Substitutions in a minibinder against a Rhizobium transcriptional regulator

The target is a winged helix-turn-helix transcriptional regulator from an unclassified Rhizobium, possibly a single domain of it. The site is a largely hydrophobic surface formed by helices near both ends of the chain and adjoining loops.

Target sequence: MRLPMADREMIQAYAMRLLAMGNPKRLEILAILNEEEMSVCDLAEQLGMGQSSLSQHLARLRQADLVTTRREGQLIFYRSARPCLLELLKNLSRQFSAPRTAPAVRR

Starting binder, 88 residues: SNAGFFELLALIFRLMAIILKLSILIDEKGEKAEGLKKMLEEAIENLSEFIRKFVNGEYDEEQSKKAKKKYGEFIKKLEKELEKQEKQ

Structure prediction before any mutation:
Amino acid sequence: MRLPMADREMIQAYAMRLLAMGNPKRLEILAILNEEEMSVCDLAEQLGMGQSSLSQHLARLRQADLVTTRREGQLIFYRSARPCLLELLKNLSRQFSAPRTAPAVRR
Amino acid sequence: SNAGFFELLALIFRLMAIILKLSILIDEKGEKAEGLKKMLEEAIENLSEFIRKFVNGEYDEEQSKKAKKKYGEFIKKLEKELEKQEKQ
Repeated sequence: MRLPMADREMIQAYAMRLLAMGNPKRLEILAILNEEEMSVCDLAEQLGMGQSSLSQHLARLRQADLVTTRREGQLIFYRSARPCLLELLKNLSRQFSAPRTAPAVRR
Repeated sequence: SNAGFFELLALIFRLMAIILKLSILIDEKGEKAEGLKKMLEEAIENLSEFIRKFVNGEYDEEQSKKAKKKYGEFIKKLEKELEKQEKQ
């Protein structure tokens, strides 16, 4: 049985979003933006990345609806568009970085 | 380290995207998709093990390096096959 066209388009949109997250630099950007909004200049400085390269990553994230912008005066700040997803990433990051307590033997 | 965490998580997301793309192709090809179904089963088994170890904190620095190589090569293979199938 073939999927309806609308379901197929939705699955493709999810795949595009997953591919946007399938890059360690873009995940680092998302992790920072989950904690606070930032301009391109401040993000580039914090990441040690060229602004042109960072702008390309941000465009990819914006196309996938993972970041959005907010204007404050003449400044434009990028922010996370999916705070629930980024909360999960934050919790996973803690578990990955935490000192290992005696892990369950049969896992 | 944070770099190892993001590298492994990025691979998990790429493998998830591959699984979604395989599901679309299998739906399109119907009963002629037996090779793709085997690829999907293998991808799901690899993702399940990857996520289980990742969530349970089983990746120290050495295991992370091995996982990056193993899953990076596996994902590259699947992505090349997907590109071939999508062009046909």

All structures, and all judgments of whether binding rises, falls or holds, come from computation rather than measurement. Each step is compared with the working design, the best so far, which is initially the starting binder. Substitutions always refer to the binder, which meets the target mainly through its first helix.

Step 1, F13I/E79A, makes predicted binding much weaker. Binder I13 keeps the phenylalanine's partners, target L18, M21, L27 and L89, and adds G22, but the binder shifts and its F5 loses contact. Position 79 lies outside the interface, so the likelier cause is that a branched side chain fills this hydrophobic patch less well than a ring.

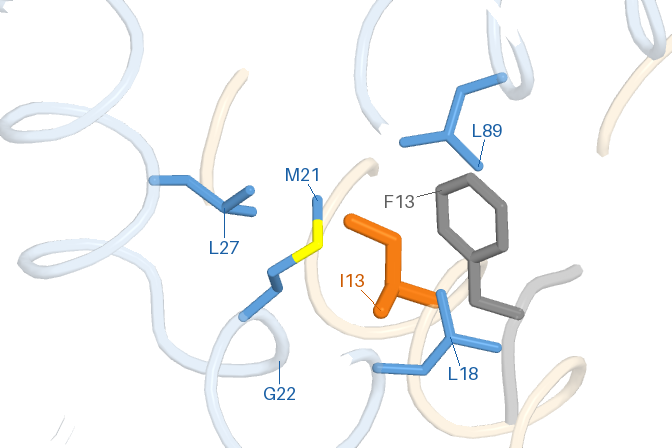
F13I beside target L18, M21, G22, L27 and L89, with the old side chain gray, the new one orange and target residues blue. These views use one predicted model apiece and draw its polar contacts as dashes; the text follows the consensus of the predictions, so the two can differ.

Step 2 introduces S1T/F5H/L9V/D27E, and predicted binding is weaker. Binder H5 gives up the packing against target L92, S93 and F96, and the shorter V9 reaches L27 but not L89. Binder E27 hydrogen-bonds to the target backbone at R2 and L3 but lacks the aspartate's salt bridge to R8. Any of these losses could contribute.

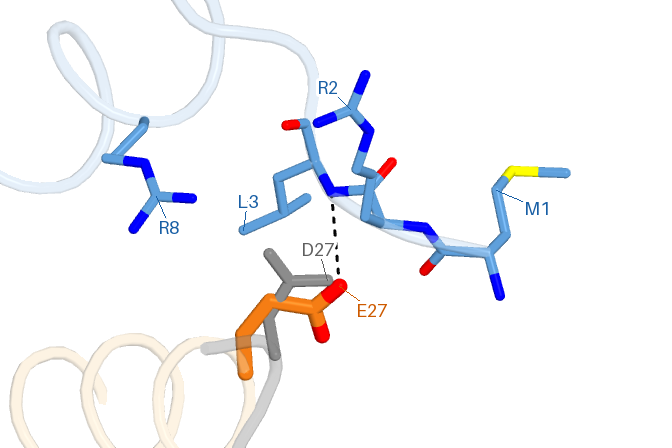
D27E near target M1, R2, L3 and R8.

With L9K/I24M/N56Y in step 3, predicted binding is much weaker. The binder shifts, its K9 loses target L27 and its M24 loses R8, although Y56 gains S97. A charge placed against target L89 is plausibly costly.

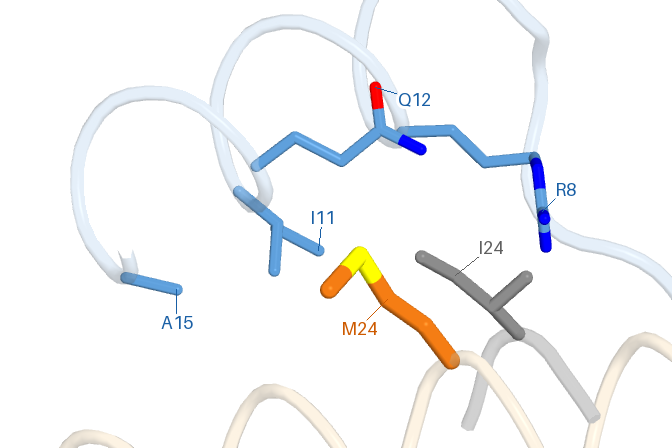
I24M with target R8, I11, Q12 and A15.

Step 4, G4M/K21Q/I75V/K76E, gives stronger predicted binding and becomes the working design. Binder position 4 still only grazes target F96, Q21 brushes A15 but no longer L19, and positions 75 and 76 make no lasting contact. The contacts do not explain the gain, though replacing a helical glycine may steady the binder.

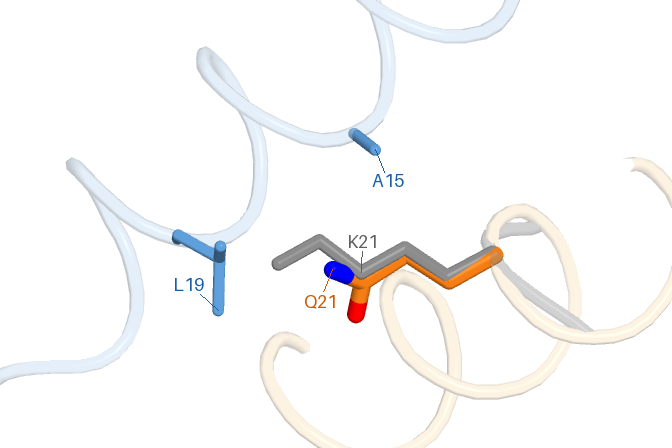
K21Q near target A15 and L19.

Step 5 tests F13M/M16W/I24T/D27L, for which predicted binding is much weaker. Binder M13 loses target L27, while W16 and T24 gain no partners. The leucine at binder position 27 cannot hydrogen-bond to the backbone of target L3. Loss of the ring at 13 is again a suspect, though it is not isolated.

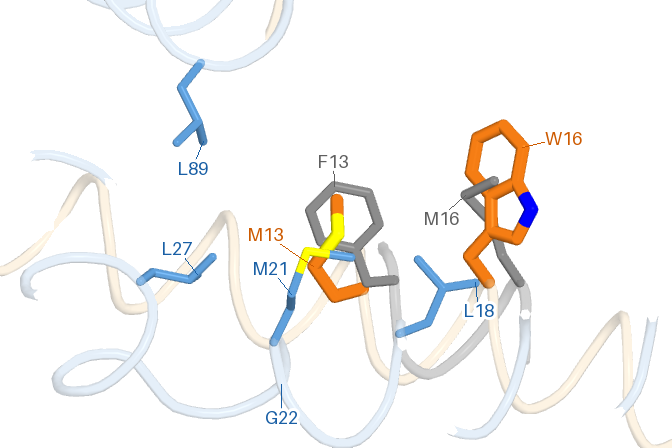
F13M and M16W against target L18, M21, G22, L27 and L89.

In step 6, F6Y/E7S/A10E/L20S leaves predicted binding much weaker. The variant cannot be placed reliably, so its contacts are unknown. Binder A10 had nestled against target G22, N23 and P24, where a long, charged glutamate probably finds little room.

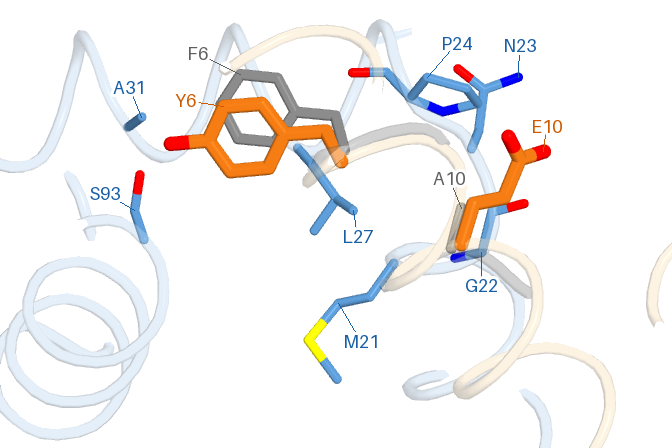
F6Y and A10E, with the variant laid onto the earlier pose, near target G22, N23, P24, L27 and A31.

For E7D/L8F/L9R/F54D, step 7, predicted binding is much weaker and the binder shifts. Its F8 and D54 both lose target F96, and R9 only skims L27 and S93, where leucine had packed against L27 and L89. As in step 3, position 9 brings a charge to a surface that seems better suited to hydrocarbon.

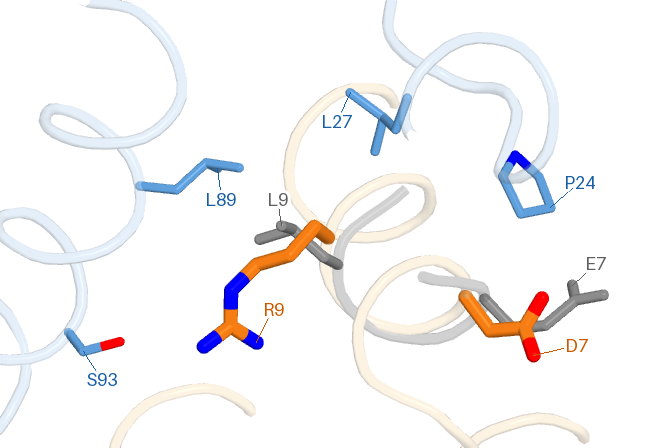
L9R and E7D, with the old binder laid onto the new pose, near target P24, L27, L89 and S93.

Step 8, D27Y/F54W, leaves predicted binding about the same, and the working design stands. Binder Y27 packs against target L3 but loses R2 and the backbone hydrogen bond. Binder W54 keeps target F96 and adds packing and a backbone hydrogen bond with L92. Gains and losses may cancel.

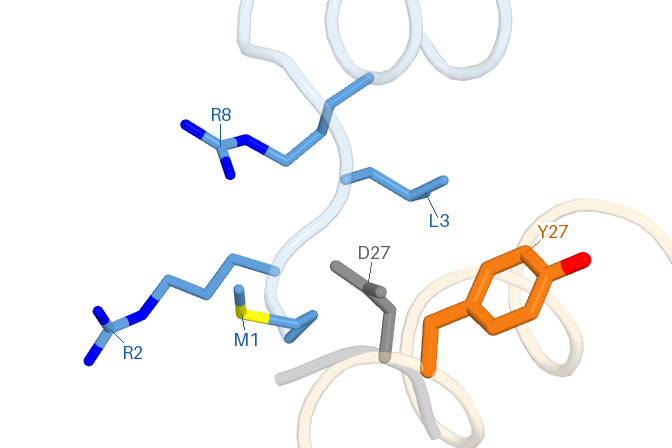
D27Y beside target M1, R2, L3 and R8.

M4Q/I24M follows in step 9, with weaker predicted binding. Binder Q4 packs against target F96, M24 retains I11 and Q12, and binder D60 gains a salt bridge to target R100. These contacts do not account for the decline, though flexible methionine may fit less snugly than isoleucine.

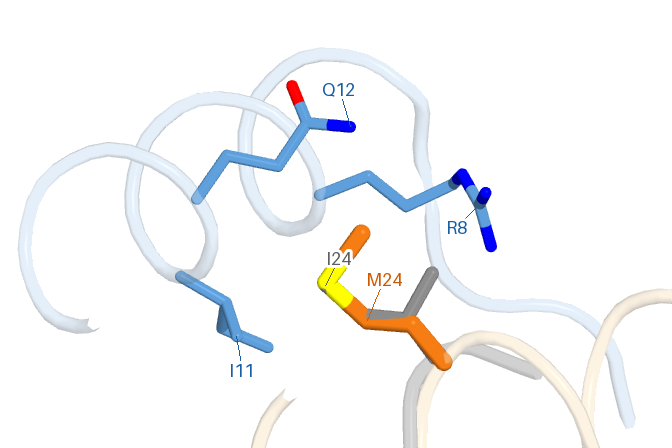
I24M near target R8, I11 and Q12.

Step 10 combines D27Y/F54S/V55I, and predicted binding is essentially unchanged, so nothing is kept. Binder Y27 again lacks the hydrogen bond but packs against target R2 and L3. Binder S54 makes only glancing contact with target F96, while I55 moves onto it from L92. Neither the aspartate at 27 nor the ring at 54 appears indispensable.

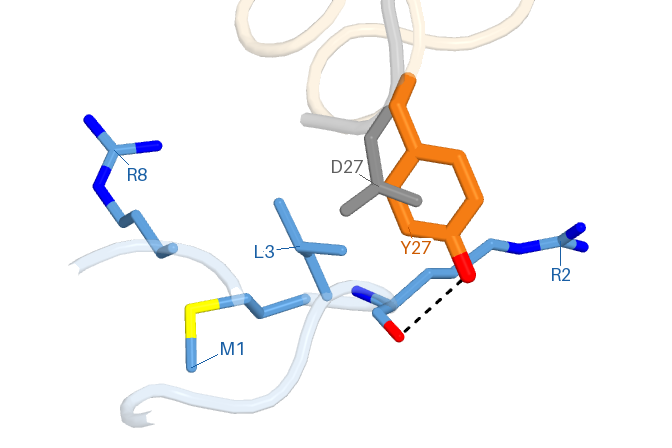
D27Y with target M1, R2, L3 and R8.

Step 11, F6Y/A17G, weakens predicted binding. Binder Y6 keeps target P24, L27 and E28 but loses A31, and G17 only brushes A15 and L19, which alanine had packed against. Glycine removes a methyl group and tends to loosen helices, so either substitution could be responsible.

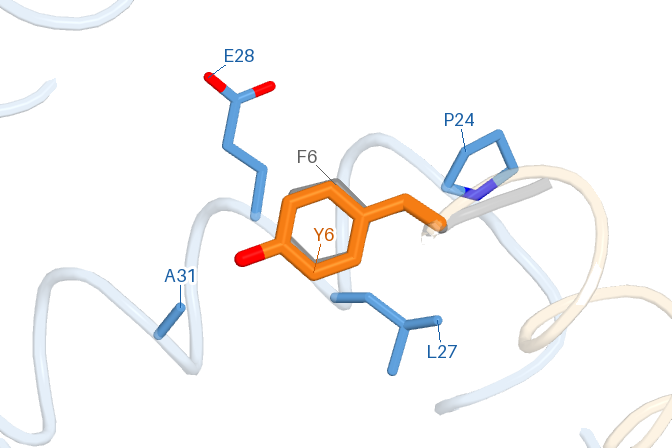
F6Y against target P24, L27, E28 and A31.

After L8I/A17L in step 12, predicted binding is much weaker. Binder I8 keeps target F96 and L17 adds L18, yet contacts with target R2, Q12 and L92 disappear elsewhere. The larger side chain at 17 may prop the surfaces apart.

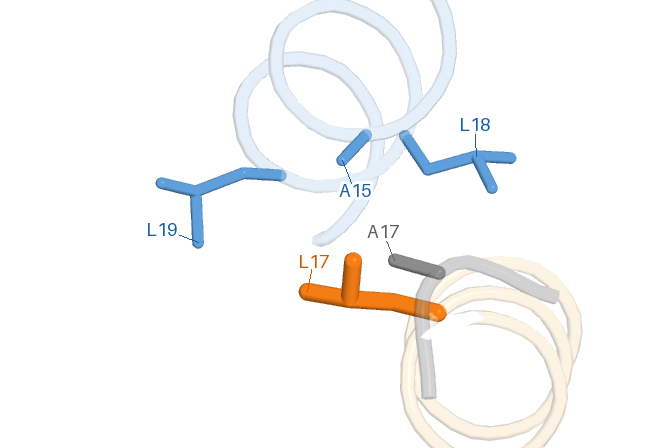
A17L beside target A15, L18 and L19.

Step 13, L40R/Q85A, strengthens predicted binding, and both substitutions join the working design. These positions, in the binder's second and third helices, have no steady contact with the target before or after. Any effect is presumably indirect, through the binder's fold or charge.

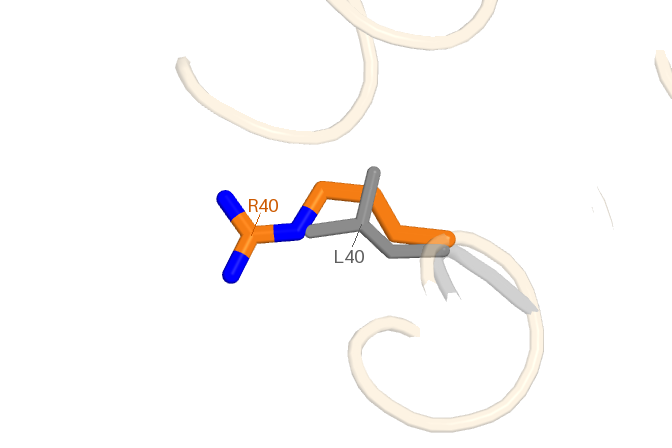
L40R, with no target residue close enough to be drawn.

With F6I/A10P/F13L in step 14, predicted binding is much weaker. The binder shifts, its I6 loses target L27 and A31, and its L13 loses L18 and L27. Binder P10 still meets target G22, N23 and P24 and adds L27, but proline probably distorts the helix just as its neighbours lose their rings.

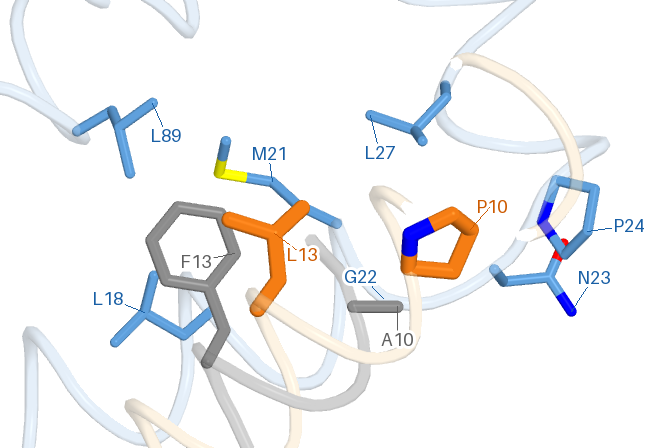
A10P and F13L near target L18, M21, G22, N23, P24 and L27.

Step 15 makes L8F/A10V/E28D/Y59I, and predicted binding is much weaker. Binder F8 and I59 lose target F96, although D28 adds a salt bridge to R2 alongside that to R8. Binder V10 keeps the alanine's partners, but F6 and E7 come away from target P24, suggesting that the extra bulk lifts the helix.

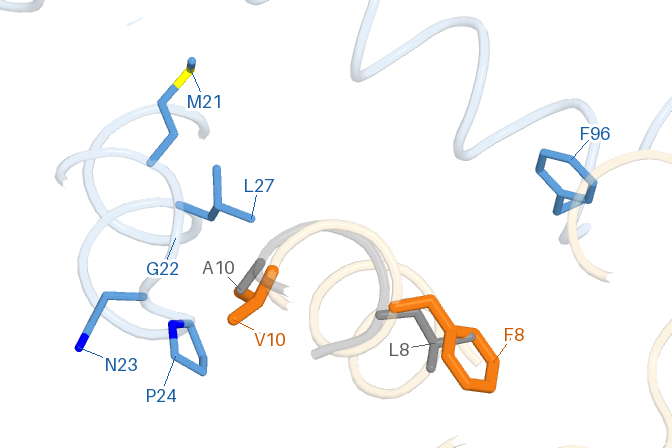
A10V and L8F with target G22, N23, P24, L27 and F96.

Step 16, L20Q/I51A/E86K, yields stronger predicted binding and is carried forward. Binder Q20 keeps target Y14 but releases I11 and A15, A51 now meets F96, and K86 stays clear of the interface. The binder shifts so that its F5 leaves the target, its I12 reaches target L92, and its F13 gains L85 and L88. This reseating may explain the gain, which cannot be assigned to one substitution.

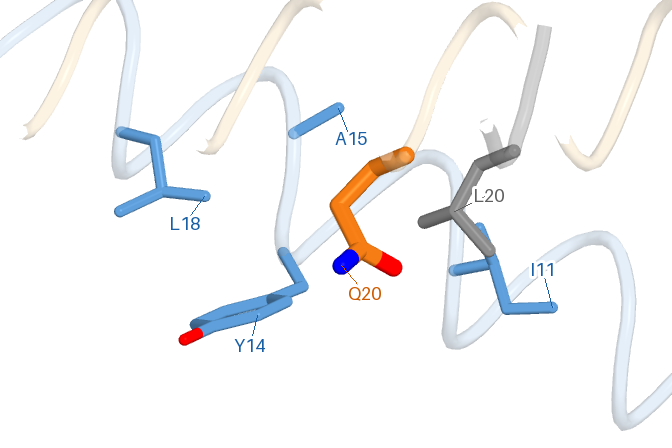
L20Q near target I11, Y14, A15 and L18.

In step 17, Q20L/R40K/A51V/K86E gives weaker predicted binding. Binder L20 regains target I11 and A15 and adds L18, but V51 loses F96. The binder shifts again, and its I12 and F13 surrender the previous step's gains. Seating of the whole helix appears to matter more than packing at position 20.

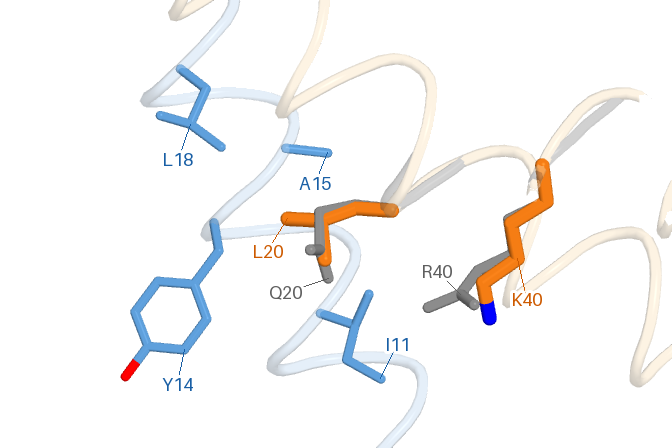
Q20L and R40K, with the old binder laid onto the new pose, near target I11, Y14, A15 and L18.

The best design is that of step 16, carrying G4M/L20Q/K21Q/L40R/I51A/I75V/K76E/Q85A/E86K. Its interface is modelled with confidence, and its predicted binding is much stronger than the starting binder's.

Final binder: SNAMFFELLALIFRLMAIIQQLSILIDEKGEKAEGLKKMREEAIENLSEFARKFVNGEYDEEQSKKAKKKYGEFVEKLEKELEKAKKQ

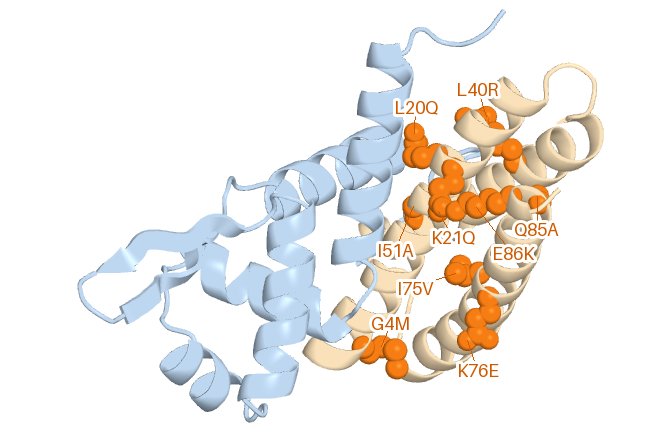
The final complex, with the target pale blue, the binder pale orange and side chains that differ from the start as orange spheres.

The predictions favor a helix that presents phenylalanine at binder position 13 to target L18, M21, L27, L85 and L88, phenylalanine at 6 to P24, L27 and E28, and leucine at 9 to L27 and L89. Between these, they favor alanine at binder 10 against the target's G22 to P24 turn, and at 17 against L18 and L19. Isoleucine at binder 24 suits target I11 and Q12, while position 27 accepts aspartate or tyrosine. Binder I12, A51, R52 and V55 cover the target's L92 to F96 stretch, and Q20 with A51 accompanies the preferred pose.

Because substitutions came in groups, these preferences are inferences. The predictions argue against charge at binder position 9, anything larger than alanine at 10 or 17, glycine at 17, replacing leucine at 8 or isoleucine at 24, and losing the ring at 13.